Mutations in a nanobody designed against UreE

The target was the urease accessory protein UreE from Alphaproteobacteria, or possibly one domain of it. UreE proteins help deliver nickel to urease. The site consisted of one face of a helix, the strands beside it and nearby loops.

Target sequence: MMITLEFEARFLRRKRMLTDCGLPFIVDLPETVSLDAGDAFLLDDGRRVIVRAAAEPVVEIRHKNLAKIAWHIGNRHTPCEIRQDYLVIRRDHVLEDLLVRLGTTLAIAEAPFNPEGGAYGVGRTHGHAH

Starting nanobody (VHH), 120 residues: QVKLQQSGGGLVQPGGSLRLSCAASESISSVAQMGWYRQAPGNQRELVATINRDYPTYYADSVKGRFTISRDNAKNTVYLQMNNLEPGDTAVYYCNLFLKDSAGKYVNYWGQGTQVTVSS

Here is the predicted structure of the unmutated complex.
Amino acid sequence: MMITLEFEARFLRRKRMLTDCGLPFIVDLPETVSLDAGDAFLLDDGRRVIVRAAAEPVVEIRHKNLAKIAWHIGNRHTPCEIRQDYLVIRRDHVLEDLLVRLGTTLAIAEAPFNPEGGAYGVGRTHGHAH
Amino acid sequence: QVKLQQSGGGLVQPGGSLRLSCAASESISSVAQMGWYRQAPGNQRELVATINRDYPTYYADSVKGRFTISRDNAKNTVYLQMNNLEPGDTAVYYCNLFLKDSAGKYVNYWGQGTQVTVSS
């Protein structure tokens, strides 16, 4: 089973949720977590609900020196996805203004957002959900 | 609402040249960024080149030395000069403006697309 969530909805501890097919379940984790795409909830009946990232408004950022740009983004504690040839952030007018002043190439897109530092490798299983 | 009208594509043999044009319906002198993207069938749209108001141009590695972006603020037009064209350059080319809307948010404006085909 799958659940498709925007980034902000992937930061949770306790919430009633619906799978993509409409199956209700309750998340009740011991701590607030940030869910990555590929993470899963283990339901009490042994079924798994796999998290997928929903497409959402993002900014794609290109520059000859991506490491410098990533450093500026990190300085503002902004979640950032690091791709081979570009960076991605969620829409942020203040940071977009900075990025324009830094001479970056920006494009608004609708895409899944999977920021750096969200997991210890591929997919994690989180505690039981009801 | 900015409108972009593209022209200048077509069929060309390998080694040939084309110049793409993108005319904006409003002044481009204050536009923060203008650029060209391309999309081949079955691929994602990719950045080709950009020109910023106050910063050096950017070119994708695959086109460096062969393509040149330029702008003419008096004509509200951005250009892409493409030299030494290769079959891998075959794509629909889109011009793009990136500027603030009336609410102060950055938005993309896209041209309609221009087919470029490189084949013998």
């Amino acid at each position: 089973m799958m659940i498709t969530l925007e980034f902000e909805a992937r930061f949770l501890r306790r919430k009633r949720m619906l799978t993509d097919c409409g199956l209700p379940f309750i998340v009740d984790l011991p701590e607030t977590v940030s869910l990555d795409a590929g993470d899963a909830f283990l339901l009490d009946d042994g079924r798994r609900v796999i998290v997928r990232a929903a497409a959402e408004p993002v900014v794609e950022i290109r520059h000859k020196n991506l490491a410098k740009i990533a450093w500026h983004i990190g300085n503002r504690h902004t979640p950032c996805e690091i791709r081979q040839d570009y960076l991605v952030i969620r829409r942020d007018h203040v940071l977009e203004d900075l990025l324009v002043r830094l001479g970056t190439t920006l494009a608004i897109a609708e895409a899944p957002f999977n920021p750096e530092g969200g997991a210890y490798g591929v997919g994690r299983t989180h505690g039981h959900a009801h | 609402q900015v409108k972009l009208q593209q022209s200048g594509g077509g069929l060309v043999q390998p080694g040939g040249s084309l110049r793409l044009s993108c005319a904006a319906s409003e002044s481009i002198s204050s536009v923060a960024q203008m650029g060209w993207y391309r999309q081949a069938p079955g691929n994602q749209r990719e950045l080709v080149a950009t020109i910023n108001r106050d910063y050096p141009t950017y070119y994708a590695d695959s086109v460096k030395g062969r393509f040149t972006i330029s702008r003419d603020n008096a004509k509200n037009t951005v250009y892409l000069q493409m030299n030494n064209l290769e079959p891998g350059d075959t794509a629909v080319y889109y011009c793009n403006l990136f500027l603030k809307d009336s609410a102060g948010k950055y938005v993309n404006y896209w041209g309609q697309g221009t087919q470029v085909t490189v084949s013998s």

Residues are numbered sequentially along each chain, not by an antibody scheme. All structures and verdicts on binding here were computed, and none was measured in an experiment.

The target's helix presented His93, Glu96, Asp97 and Val100, then turned through Gly103 and Thr104 into a strand running from Thr105 to Ile108. Target Arg62, Asp85 and Arg91 completed the site. In the starting model, the nanobody met the strand with Gln33, Leu47, Thr50, Phe98 and Asn108, the helix with Lys100 and Tyr106, and the turn with Tyr55. Each variant was made from the running best and compared with it.

The first variant, N52L in CDR2, was predicted to impair binding. Binder Asn52 had no steady contact with the target, and the leucine variant could not be placed reliably, so the contacts offered no explanation.

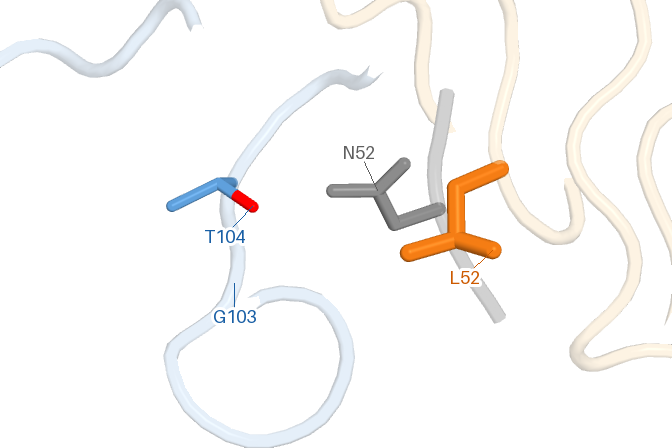
N52L beside target Gly103 and Thr104, with the old side chain in gray, the new one in orange and target residues in blue. Each close-up shows one of several predicted models, with close polar atoms joined by dashes; the text counts only contacts that most of the models share.

Y55F, also in CDR2, left computed binding about the same. The tyrosine had hydrogen-bonded to the backbone of target Arg101 and rested against Arg101 and Gly103. Phenylalanine lost the bond, kept the packing and added target Leu102, suggesting that the hydroxyl was dispensable. The starting design remained the running best.

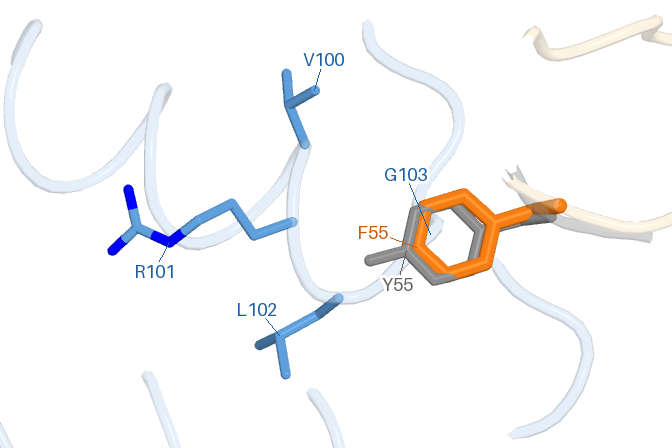
Y55F with target Val100, Arg101, Leu102 and Gly103.

Next door, P56D was predicted to improve binding and was carried forward. Neither proline nor aspartate made a steady target contact. Elsewhere, binder Ala32 came to rest on target Val100, while binder Tyr55 left target Gly103. Replacing a rigid proline may have let CDR2 settle differently, but no direct contact accounted for the gain.

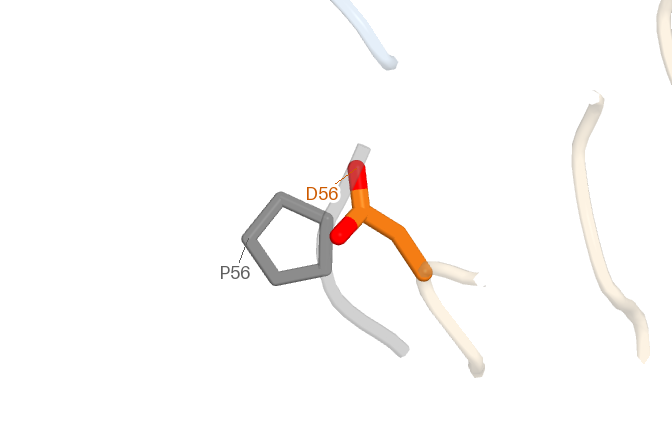
P56D, with no target residue close enough to be drawn.

On that background, Q33W in CDR1 sent computed binding sharply down. The glutamine had lain against target Thr105 and hydrogen-bonded to the backbone of Leu106. No dependable model of the complex emerged with tryptophan. Its large ring probably did not fit where a slim amide had reached the strand.

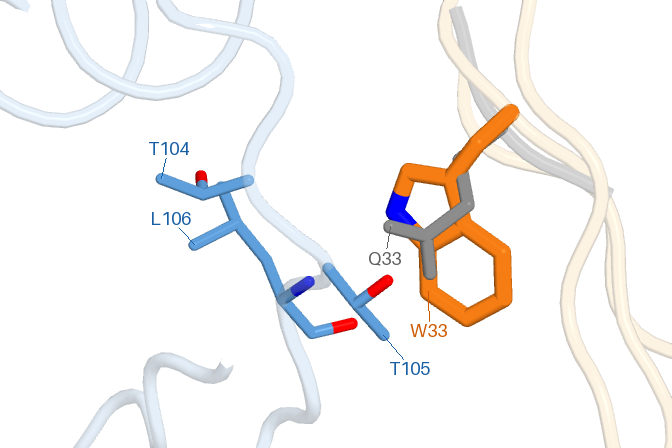
Q33W laid onto the earlier design's pose, with target Thr104, Thr105 and Leu106.

The CDR3 variant Y106N was inferior by the score. Binder Tyr106 had covered target Glu96, Asp97 and Val100, with a hydrogen bond to Asp97 and another from its own backbone to target Arg91. Asparagine bonded to Asp97 through both side chain and backbone, but gave up the packing and the Arg91 bond. Binder Tyr37 and Phe98 gained contacts with target Ile108 and Val100, respectively, while binder Thr50 lost its bond to target Thr105. The new contacts apparently did not make up for a ring lying across the helix.

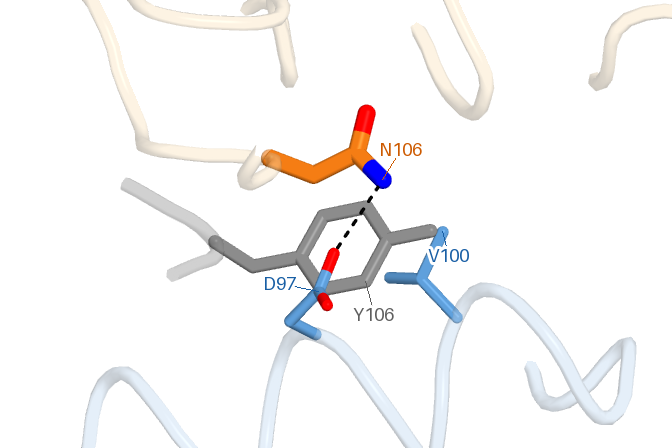
Y106N with target Asp97 and Val100, the old binder laid onto the new pose.

N108R, further along CDR3, was predicted to impair binding severely. In the running best, the asparagine only grazed target Ile108. Arginine found a hydrogen bond to the backbone of target Leu106, but the packing around it changed. Binder Phe98 exchanged target Ile108 for Val100, binder Ala32 left that valine, and binder Tyr106 came off target Glu96. Accommodating the long, charged side chain seemed to cost much more than its bond returned.

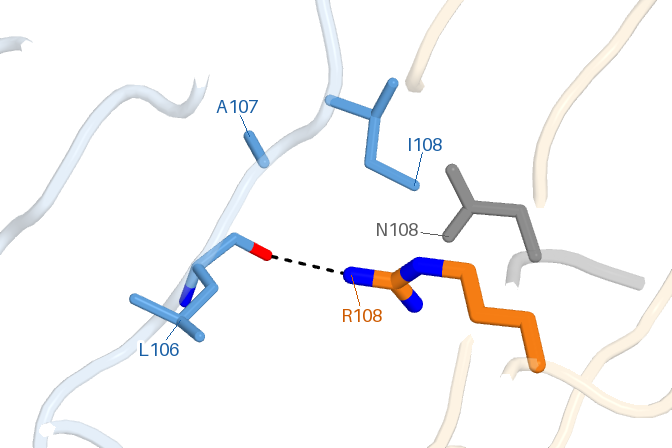
N108R with target Leu106, Ala107 and Ile108.

Computed binding went down with Y58V in CDR2. The tyrosine had packed against target Arg62 and Thr105 and hydrogen-bonded to the arginine. Valine kept the packing but had no polar group for the bond. Binder Thr50 and Tyr106 also lost their bonds to target Thr105 and Asp97, respectively. These losses likely outweighed the new strand contacts made by binder Gln33 and Tyr37.

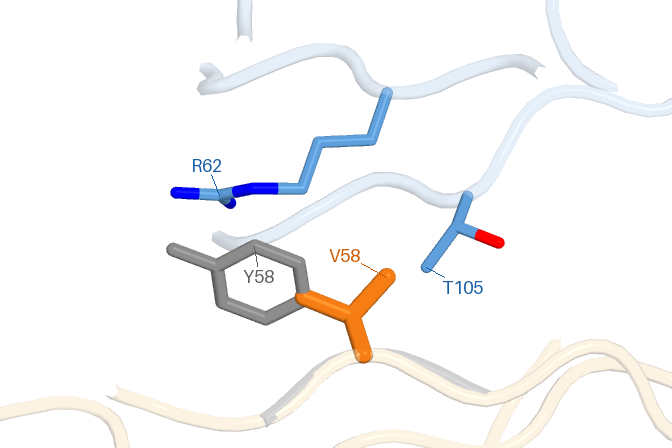
Y58V with target Arg62 and Thr105, the old binder laid onto the new pose.

K100H in CDR3 made no appreciable difference to predicted binding and was not kept. Lysine had leaned on target Asp97 and formed a salt bridge with it, and histidine offered a hydrogen bond instead. A polar partner for that carboxylate appeared to suffice, even without a full positive charge.

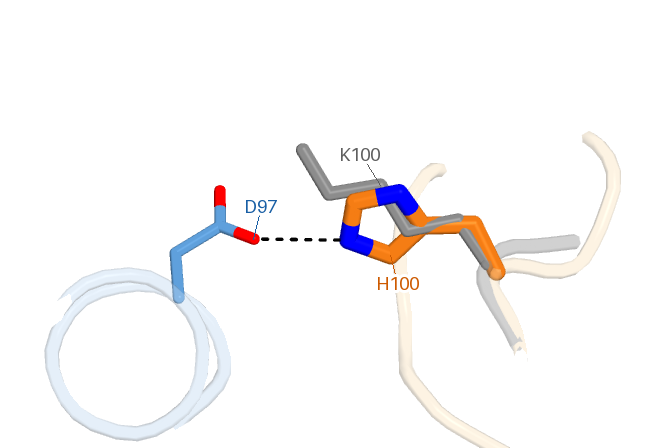
K100H with target Asp97.

Y58K was far inferior by the score. The tyrosine's contacts with target Arg62 and Thr105 gave way to a hydrogen bond from lysine to the backbone of target Gly103, and the nanobody shifted on the site. Binder Asn108 gained a bond to the backbone of target Ile108, and binder Ala32 lost target Val100. A positive charge is a poor neighbour for arginine, which may explain why lysine fared worse than valine, which had at least preserved the packing.

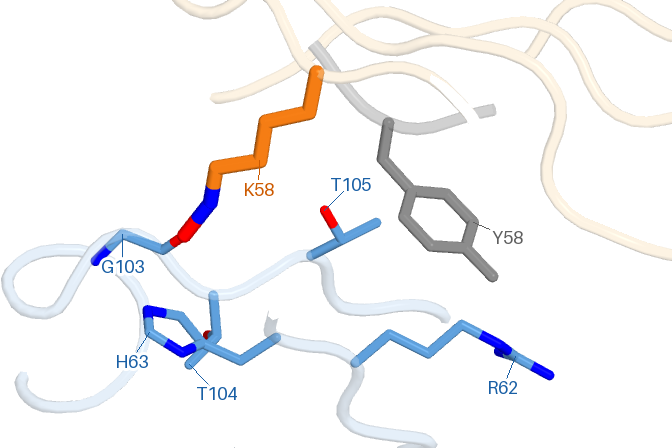
Y58K with target Arg62, His63, Gly103, Thr104 and Thr105.

Y106W lowered computed binding. Tryptophan retained the hydrogen bonds to target Arg91 and Asp97 and still lay on Glu96 and Val100, but it no longer packed against Asp97. Taken with the asparagine variant, this suggested that the helix suited the particular shape of tyrosine, and that an aromatic ring alone was not enough.

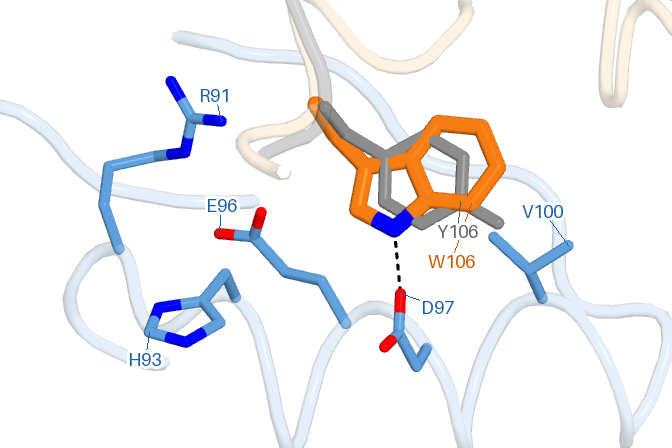
Y106W with target Arg91, His93, Glu96, Asp97 and Val100.

F98L in CDR3 was superior by the score and joined P56D in the running best. Leucine packed against target Leu106 and Ile108, just as phenylalanine had, and binder Ala32 lost its contact with target Val100. The branched side chain may have nested better against these aliphatic residues, although the contacts alone did not show why.

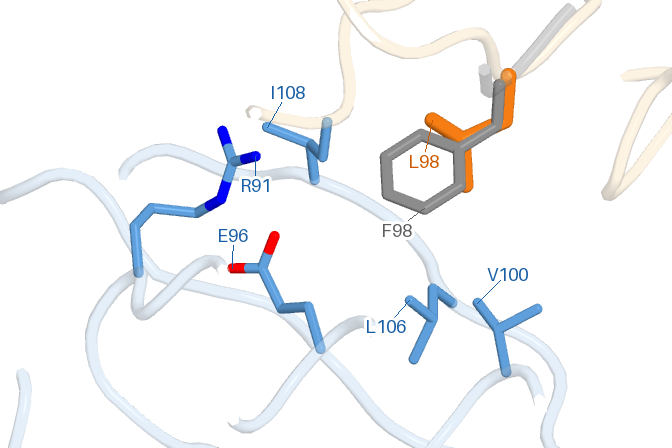
F98L with target Leu106 and Ile108, along with Arg91, Glu96 and Val100.

With Y55G, predicted binding was essentially unchanged, and the tyrosine stayed. By now binder Tyr55 had no steady target contact, and glycine made none either. Binder Asn108 gained packing against target Ile108, while binder Tyr58 lost its bond to target Arg62. As with Y55F, the side chain here seemed to matter little.

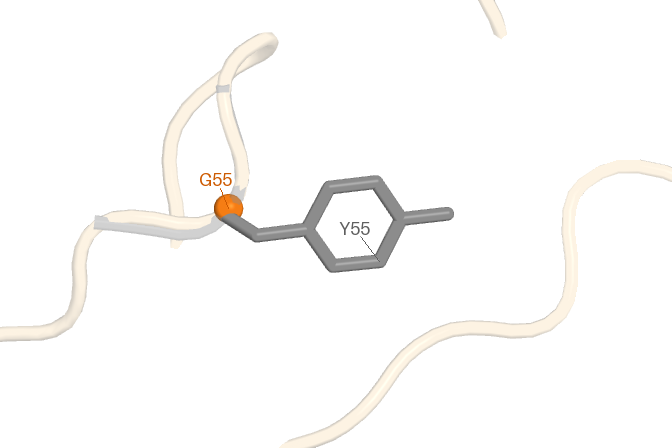
Y55G, with no target residue near enough to be shown.

Q33I was predicted to impair binding. Isoleucine sat against target Thr105 and Leu106, but could not replace the glutamine's hydrogen bond to the Leu106 backbone. An exposed strand backbone pairs well with an amide, and extra hydrophobic contact was apparently a poor substitute.

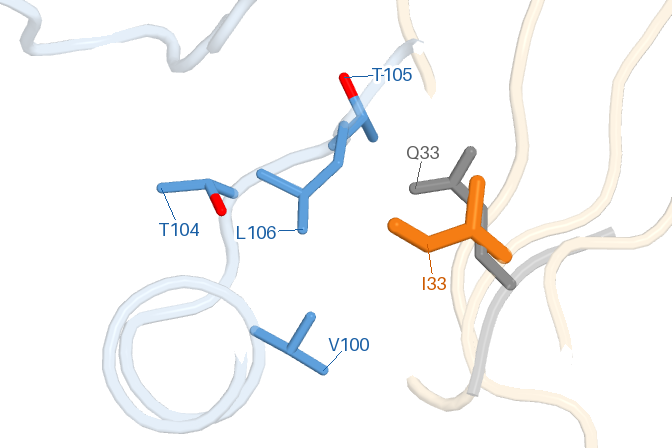
Q33I with target Val100, Thr104, Thr105 and Leu106.

K100R came out about level by the score and was not adopted. Arginine preserved the lysine's salt bridge to target Asp97 and added some packing against it. Lysine, histidine and arginine thus served about equally, plausibly because each could donate a hydrogen bond to the aspartate.

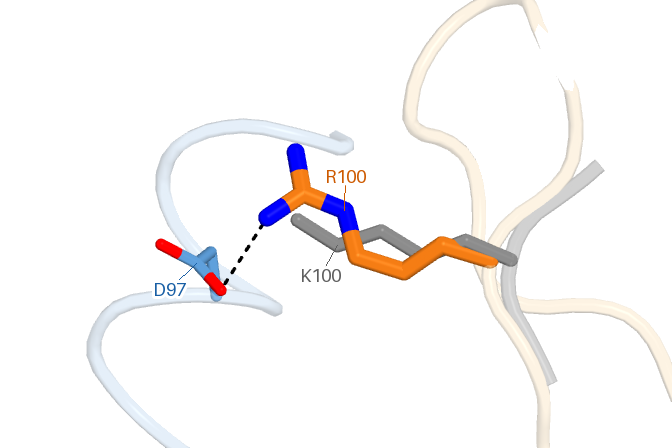
K100R with target Asp97.

Computed binding fell with N52Q. The asparagine had only brushed target Gly103, whereas the longer glutamine reached the backbone of target Thr104 with a hydrogen bond. Meanwhile binder Tyr58 lost its bond to target Arg62, though Y55G had lost that bond without penalty. Since leucine had also scored worse here, the position may have favored the compact asparagine for reasons of space or loop shape.

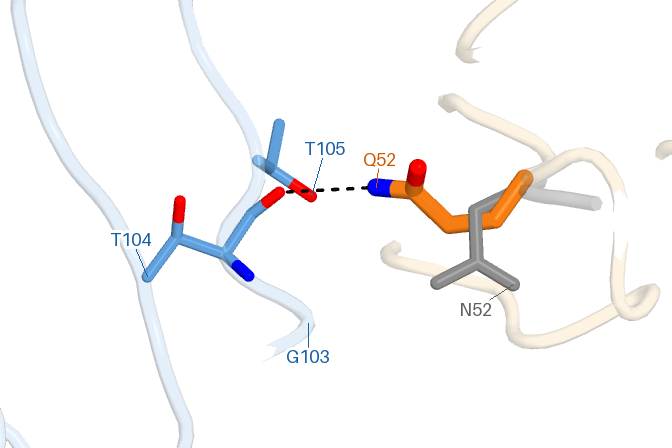
N52Q with target Gly103, Thr104 and Thr105.

G104Y in CDR3 was neutral for predicted binding and was not retained. Glycine and tyrosine alike made only glancing contact with target His93, and binder Lys105 lost its packing against that histidine. The added ring seemed to find little to engage.

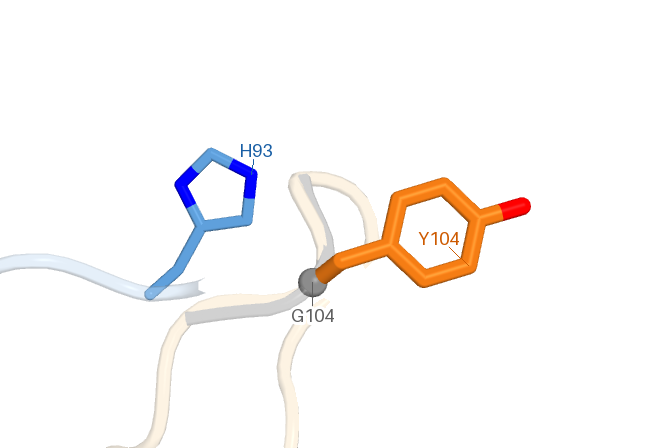
G104Y with target His93.

L98T was predicted to impair binding greatly. Leucine had packed against target Leu106 and Ile108, but threonine scarcely reached Ile108. Shorter and more polar than either leucine or phenylalanine, it probably left this hydrophobic patch poorly covered.

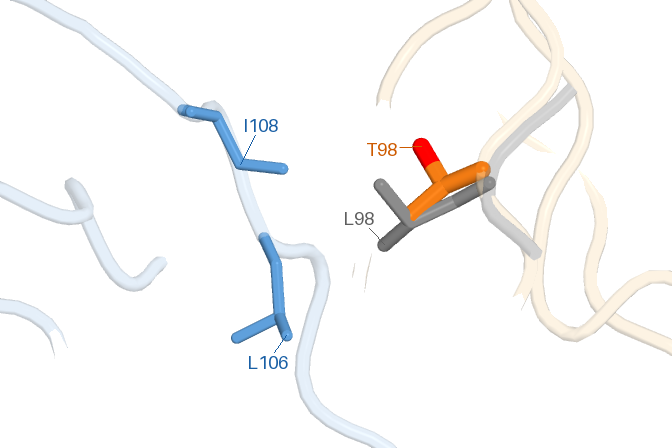
L98T with target Leu106 and Ile108.

The best design overall was P56D/F98L, which was far superior to the start by the score and had a confidently predicted interface.

Final sequence: QVKLQQSGGGLVQPGGSLRLSCAASESISSVAQMGWYRQAPGNQRELVATINRDYDTYYADSVKGRFTISRDNAKNTVYLQMNNLEPGDTAVYYCNLLLKDSAGKYVNYWGQGTQVTVSS

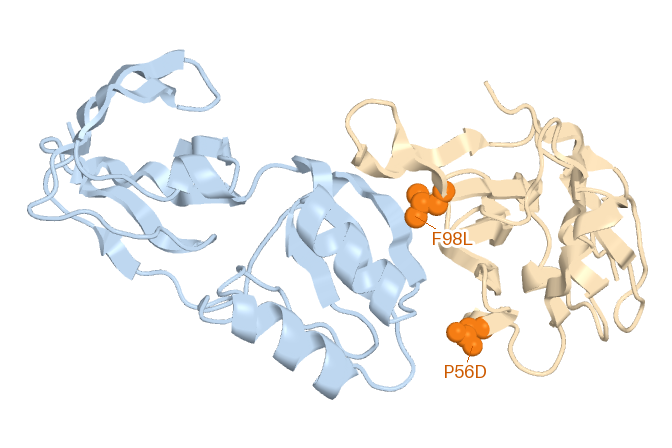
The whole final complex, with the target in pale blue, the binder in pale orange and the side chains changed by P56D/F98L as orange spheres.

The predictions favored a binder that engaged the target's strand and helix together. Along the strand, they called for a substantial hydrophobic side chain at binder position 98, with leucine ahead of phenylalanine, to cover target Leu106 and Ile108. Beside it, binder Gln33 bonded to the strand backbone, binder Thr50 (never varied) bonded to target Thr105, and binder Tyr58 spanned target Thr105 and Arg62. On the helix, they favored tyrosine at binder position 106, across target Glu96, Asp97 and Val100, and accepted lysine, arginine or histidine at binder position 100 opposite Asp97. In CDR2 they preferred aspartate to proline at 56 and asparagine at 52, despite little direct contact, while binder positions 55 and 104 tolerated the changes tried. Binder Asp61 remained near the like charge of target Asp85, an untested pairing.

The changes to avoid most, by predicted binding, were a bulky ring at binder position 33, lysine at 58, a small polar residue at 98 and arginine at 108. A new hydrogen bond did not compensate in the variants that gave up established packing.